The target is a response regulatory domain-containing protein from unclassified Acidobacteriota.

Target sequence: MLVVGSAASFSPAFEELGRYGYRFEEVADTQAARTYLLRHPADAVLLCLPTARAEAQGAFAWLRDVKEELPVVVISGEADMQPYLAAMECGAFDYFTSLTPVAEMERVLANAVRWRRQKVA

Starting nanobody, numbered sequentially along the chain: QVQLVESGGGLVQAGDSLRLSCAASGRTFDIFSIAWFRQAPGKEREFVAAINWIVGRPYYADSVRGRFTISKDNAKNTVNLRMNSLKSEDTAIYYCAARVRYNGYGPSRESVYDYWGQGTQVTVSS

All structures and binding changes here come from a computational model judging predicted interfaces, not from measurement.

What does Tyr59Phe do in the binder's CDR2?

Result: Predicted binding is about the same. Tyr59 lies against the target's Glu89 and hydrogen-bonds to it. Phenylalanine keeps the ring contact but lacks the hydroxyl needed for the bond, which suggests that this bond contributes little. The starting design remains the best so far.

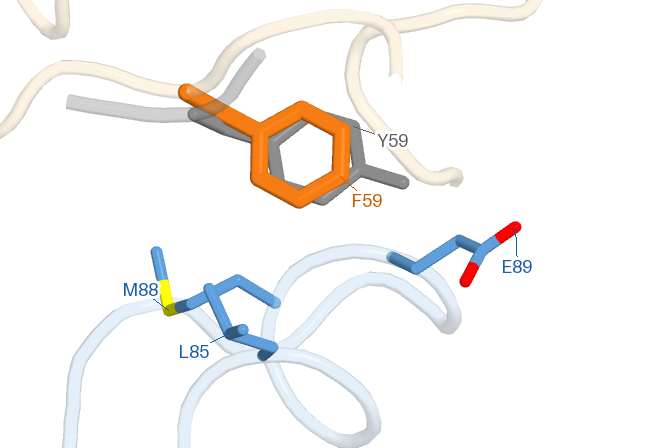
Tyr59Phe near the target's Leu85, Met88 and Glu89, with the old side chain gray, the new one orange and target residues blue. In every panel, a dashed line is a polar contact in that particular model; the text counts only contacts that most of the models share.

How does Asn52Tyr, also in CDR2, compare?

Result: The design is predicted to bind about as well as the start. Asn52 only grazes the target's Phe93, while the larger tyrosine rests against the target's Met88. Elsewhere, the binder's Tyr59 loses its hydrogen bond to Glu89, so a gain and a loss may cancel. The mutation is not kept.

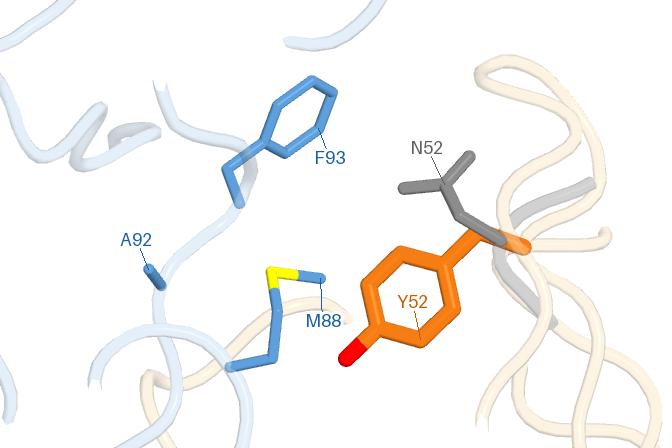
Asn52Tyr with the target's Met88, Ala92 and Phe93.

What happens when Phe29Trp in CDR1 is paired with Asn103Ile in CDR3?

Result: The pair is predicted to bind more weakly than the start. Both original residues make only glancing contact, Phe29 with the target's Gln118 and Asn103 with its Arg64 and Glu69. The variant has no reliable modelled pose, so its contacts cannot explain the loss. Isoleucine may suit those charged neighbors poorly, or tryptophan may disturb CDR1. Neither mutation is carried forward.

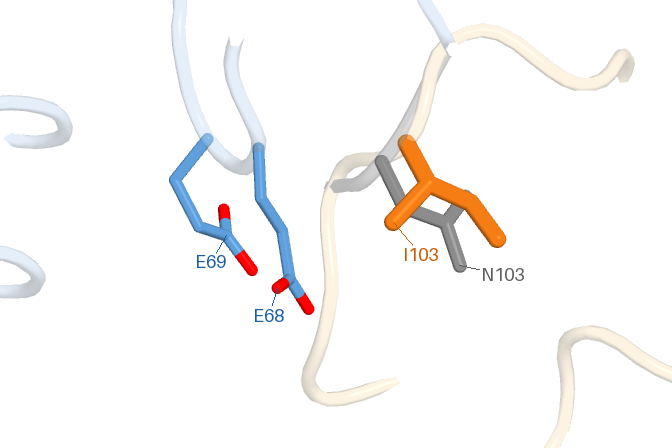
Asn103Ile beside the target's Glu68 and Glu69.

What about Arg101Pro and Tyr105Asn, both in CDR3?

Result: Predicted binding is far weaker, and the pair is dropped. In the starting design, Arg101 brushes the target's Glu69 and Trp115, and Tyr105 leans on its Arg64. The model cannot place the variant with confidence. Proline restricts the backbone and could bend the loop just before the binder's Tyr102, which nestles against the target's Glu69, Leu70, Pro71, Ala92, Phe93 and Trp115. Asparagine also removes the ring from position 105, and the two effects cannot be separated.

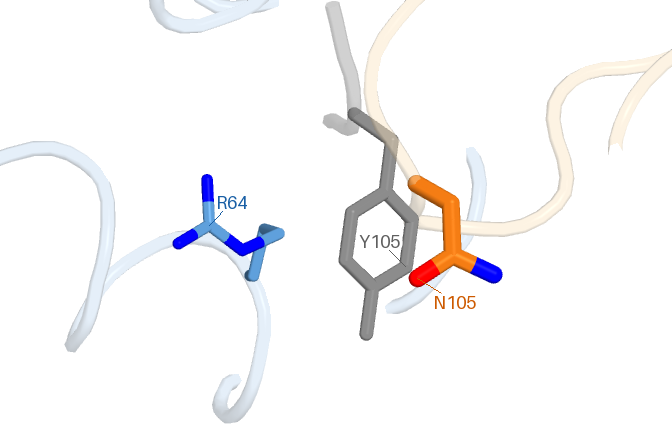
Tyr105Asn, laid onto the earlier design's pose, beside the target's Arg64.

How does the binder respond to Asp30Trp in CDR1?

Result: There is no appreciable change in silico. Asp30 sits at the fringe of the interface, just reaching the target's Trp115 and Lys119. Tryptophan extends that light contact to Gln118 without settling against any of them, while the binder's Tyr102 loses its packing against Ala92. The extra bulk seems to find little to grip, and Asp30 stays.

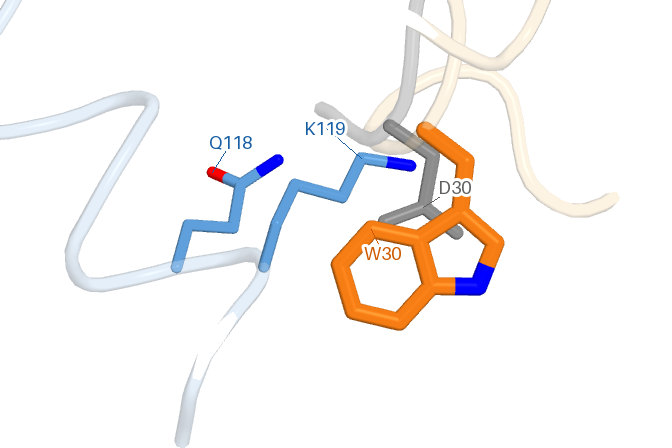
Asp30Trp near the target's Gln118 and Lys119.

What is the effect of Tyr105His in CDR3?

Result: This design is predicted to bind about as tightly as the start. Histidine lies against the target's Arg64 much as tyrosine does. Either flat ring can rest along an arginine side chain, and the model shows no clear preference between them. The starting design is still the best so far.

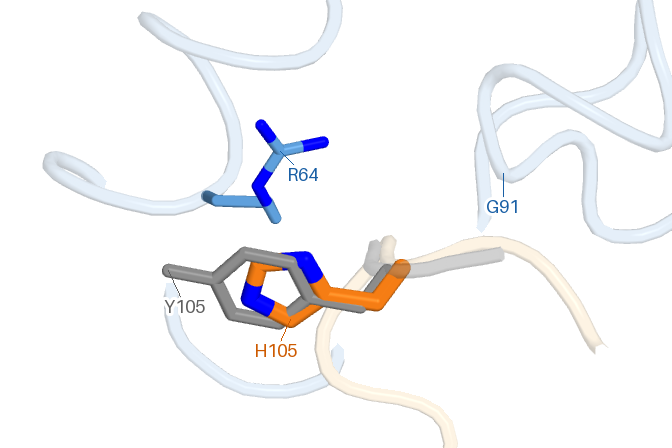
Tyr105His with the target's Arg64 and Gly91.

What follows from combining Ile31Val and Phe32Leu in CDR1 with Arg101Gly in CDR3?

Result: The combination is predicted to impair binding severely, and it is set aside. The binder's Ile31 and Arg101 touch the target only lightly, but Phe32 sits against the target's aromatic Phe93 and Trp115. Leucine is hydrophobic too, yet lacks a flat face to offer those rings, and glycine may loosen CDR3. With no dependable pose and several mutations at once, these remain possible reasons only.

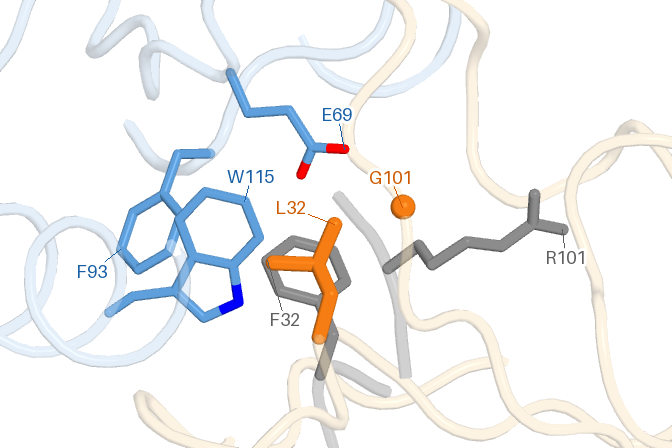
Phe32Leu and Arg101Gly with the target's Glu69, Phe93 and Trp115.

How does Ile54Arg in CDR2 fare?

Result: It is predicted to bind much worse than the start. Ile54 rests on Asn111 and Trp115, along one face of a target helix. No trustworthy pose emerges for the variant, but arginine would put a long, positively charged side chain where a compact hydrophobic one fits, near the target's own Arg114. Crowding and charge repulsion are both plausible causes. Ile54 is retained.

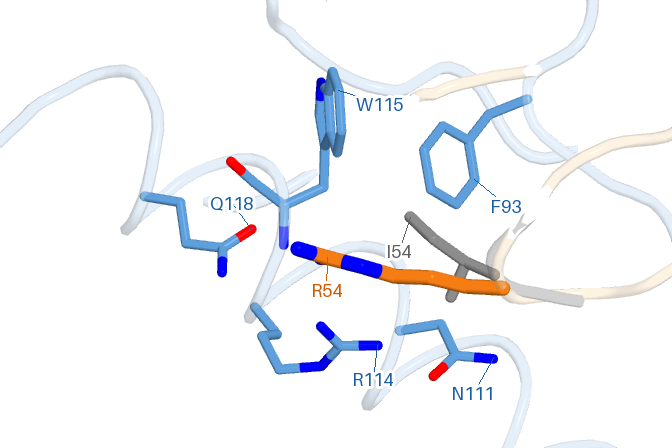
Ile54Arg, laid onto the earlier design's pose, with the target's Phe93, Asn111, Arg114, Trp115 and Gln118.

What do the neighboring CDR3 mutations Gly104Tyr and Tyr105Ser do together?

Result: The design is predicted to bind more tightly and becomes the best so far. Gly104 offers only a backbone hydrogen bond to the target's Arg64. Tyr104 keeps that bond, fits against the target's Leu63, Arg64, Lys67, Leu70 and Val72, and hydrogen-bonds to the backbone of Lys67 and Leu70. Tyrosine suits such a site because its ring covers hydrophobic surface while its hydroxyl can pair with exposed backbone.

Ser105 gives up the old ring's packing on Arg64 and only skims that residue and Gly91. In CDR2, Val55 gains contact with the target's Phe93. The contacts point to Tyr104 as the likely source of the gain, though neither mutation is tested alone. Both are carried forward.

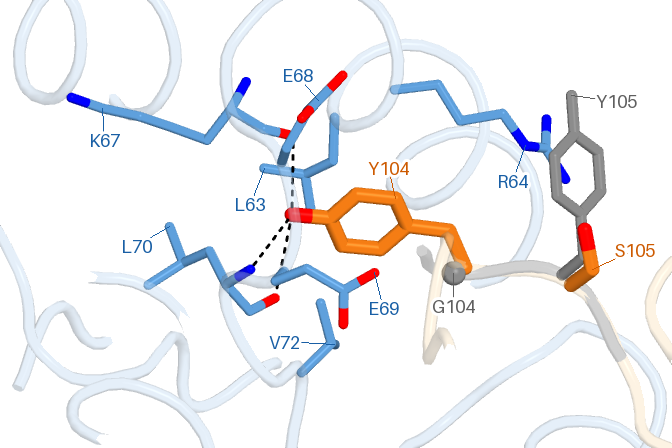
Gly104Tyr and Tyr105Ser with the target's Leu63, Arg64, Lys67, Glu68, Glu69, Leu70 and Val72.

Starting from that design, what happens with Phe32Leu, Arg57Ser and Tyr104Gly, one in each CDR?

Result: This variant underperforms the best design so far by a wide margin in silico and is discarded. Its pose is uncertain, but each mutation replaces a well-engaged side chain. Phe32 meets the target's Phe93 and Trp115, and Tyr104 fills the site around Leu63 and Leu70. Arg57 lies along the target's Tyr84, Asp94 and Tyr95 and forms salt bridges with Asp94 and Glu104, which serine cannot do. Phe32Leu has now appeared in two designs with much weaker predicted binding, though never by itself.

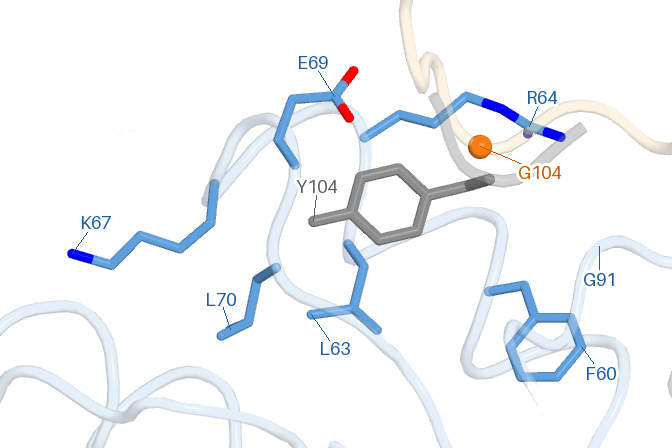
Tyr104Gly, laid onto the earlier design's pose, with the target's Phe60, Leu63, Arg64, Lys67, Glu69, Leu70 and Gly91.

How does the design do with Val55Ile in CDR2 plus Tyr102Phe and Pro107Arg in CDR3?

Result: Predicted binding is much weaker, so none of these is adopted. Tyr102 is embedded among the target's Glu69 to Pro71, Gly91 to Phe93, and Trp115, and it hydrogen-bonds to the backbone of Val72, Gly91 and Phe93. Phenylalanine has no hydroxyl for those bonds, which could leave polar backbone groups buried without a partner.

The other mutations may matter as well. Isoleucine adds bulk where Val55 meets the target's Phe93 and Asn111, and arginine replaces a rigid proline that lightly touches Met88 and Glu89. The model gives no convincing pose to help choose among these explanations.

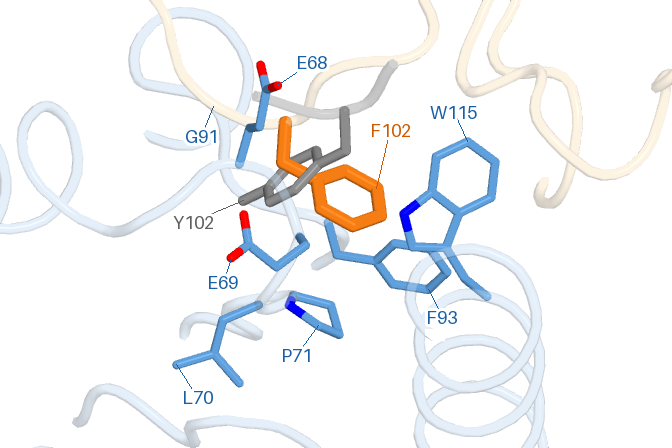
Tyr102Phe with the target's Glu68, Glu69, Leu70, Pro71, Gly91, Phe93 and Trp115.

What does Arg57Trp do on its own in CDR2?

Result: It is predicted to bind far more weakly than the best design so far. Arg57 both packs against the target and pairs its positive charge with Asp94 and Glu104. Tryptophan is neutral, broad and rigid, so it cannot form salt bridges and may not fit beside the target's Tyr84 and Tyr95. The variant cannot be placed reliably, but the outcome suggests that this acidic patch favors arginine's charge and reach. Arg57 stays.

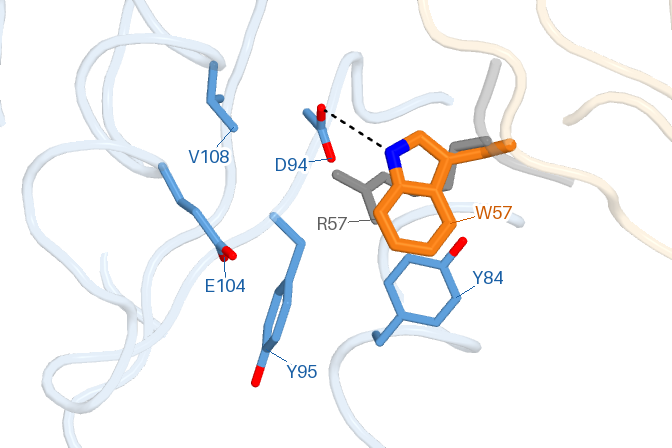
Arg57Trp with the target's Tyr84, Asp94, Tyr95, Glu104 and Val108.

What about Val55Thr in the same loop?

Result: The mutation is predicted to improve binding, and this design becomes the best so far. Val55 touches the target's Phe93 and Asn111, whereas Thr55 keeps Phe93 and trades Asn111 for Asp94. Threonine has nearly the shape of valine, with a hydroxyl in place of one methyl group. That may suit a spot between an aromatic ring and an acidic side chain, although no new hydrogen bond is seen.

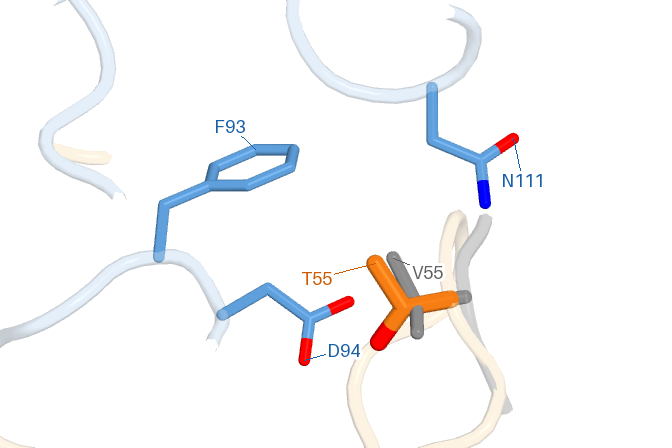
Val55Thr with the target's Phe93, Asp94 and Asn111.

With Thr55 in place, what comes of Trp53Ala, Ile54Val and Pro58Ser in CDR2?

Result: Together they outperform the best design so far in silico, and all three are kept. Positions 53 and 58 have no consistent contact with the target before or after. Val54 stays against the target's Trp115 but loses isoleucine's contact with Asn111. Nearby, the binder's Arg57 gains a hydrogen bond to the backbone of Tyr95 and gives up its salt bridge with Glu104.

These contacts do not clearly explain the gain. Smaller side chains and the removal of a proline may let the loop settle differently, but no single mutation can be credited.

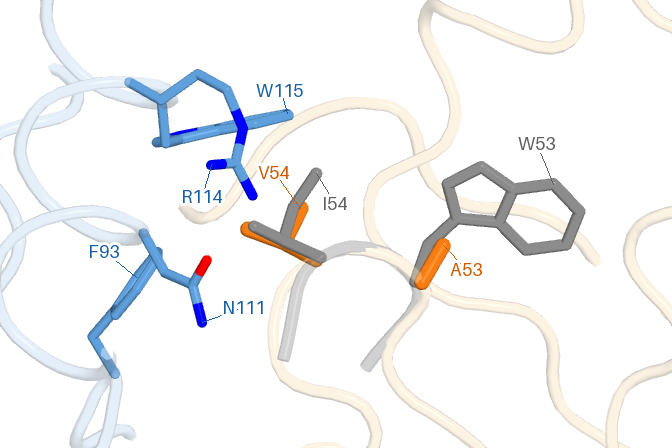
Ile54Val and Trp53Ala with the target's Phe93, Asn111, Arg114 and Trp115.

What is the effect of Ile34Val in CDR1?

Result: Predicted binding is essentially unchanged. Neither isoleucine nor valine makes lasting contact with the target here, so trimming the side chain has little direct bearing on the interface. Ile34 is retained.

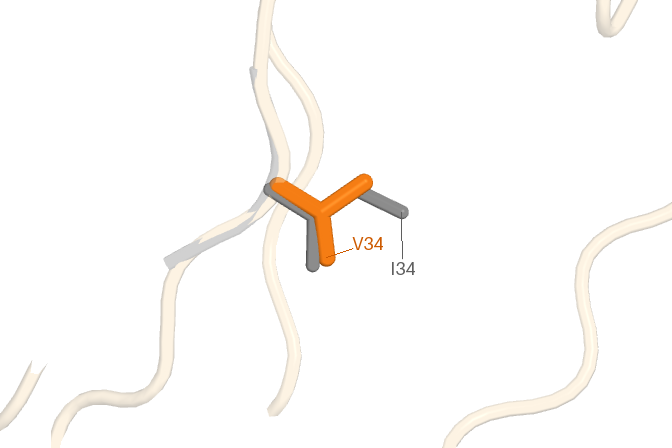
Ile34Val, with no target residue close enough to be drawn.

Which design is best overall?

It is the one carrying Trp53Ala, Ile54Val, Val55Thr, Pro58Ser, Gly104Tyr and Tyr105Ser. It is predicted to bind far better than the start, with moderate confidence in its modelled interface.

Final sequence: QVQLVESGGGLVQAGDSLRLSCAASGRTFDIFSIAWFRQAPGKEREFVAAINAVTGRSYYADSVRGRFTISKDNAKNTVNLRMNSLKSEDTAIYYCAARVRYNYSGPSRESVYDYWGQGTQVTVSS

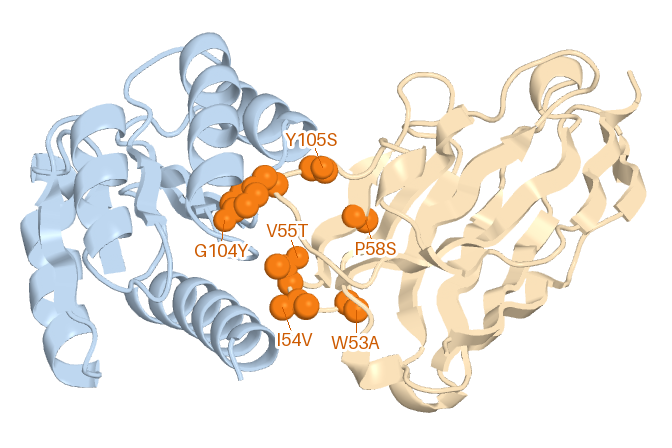
The whole final complex, with the target pale blue, the binder pale orange and the side chains that differ from the start as orange spheres.

What does this target want from a binder?

The predictions favor tyrosines at binder positions 102 and 104, where a ring can pack while a hydroxyl reaches target backbone. Tyr102 lies between the target's Glu69 to Pro71 and Gly91 to Phe93, and Tyr104 sits against Leu63, Arg64, Leu70 and Val72. The favored design also keeps the aromatic Phe32 against the target's Phe93 and Trp115. Support for these positions comes from contacts and combined mutations, so their individual contributions are uncertain.

In CDR2, the predictions favor a compact hydrophobic residue at 54 against the target's Trp115, threonine at 55 between Phe93 and Asp94, and arginine at 57 to pair with Asp94. The binder's backbone at 29, 100 and 103 adds hydrogen bonds to the target's Gln118, Lys119 and Glu69, respectively. Positions 30, 34, 52, 59 and 105 tolerate the single mutations tried, without a clear predicted gain.

The clearest things to avoid are arginine at 54 and tryptophan at 57, each predicted to weaken binding sharply on its own. The predictions also disfavor combinations that remove the ring at 32 or 104, strip the hydroxyl from 102, or put proline or glycine at 101.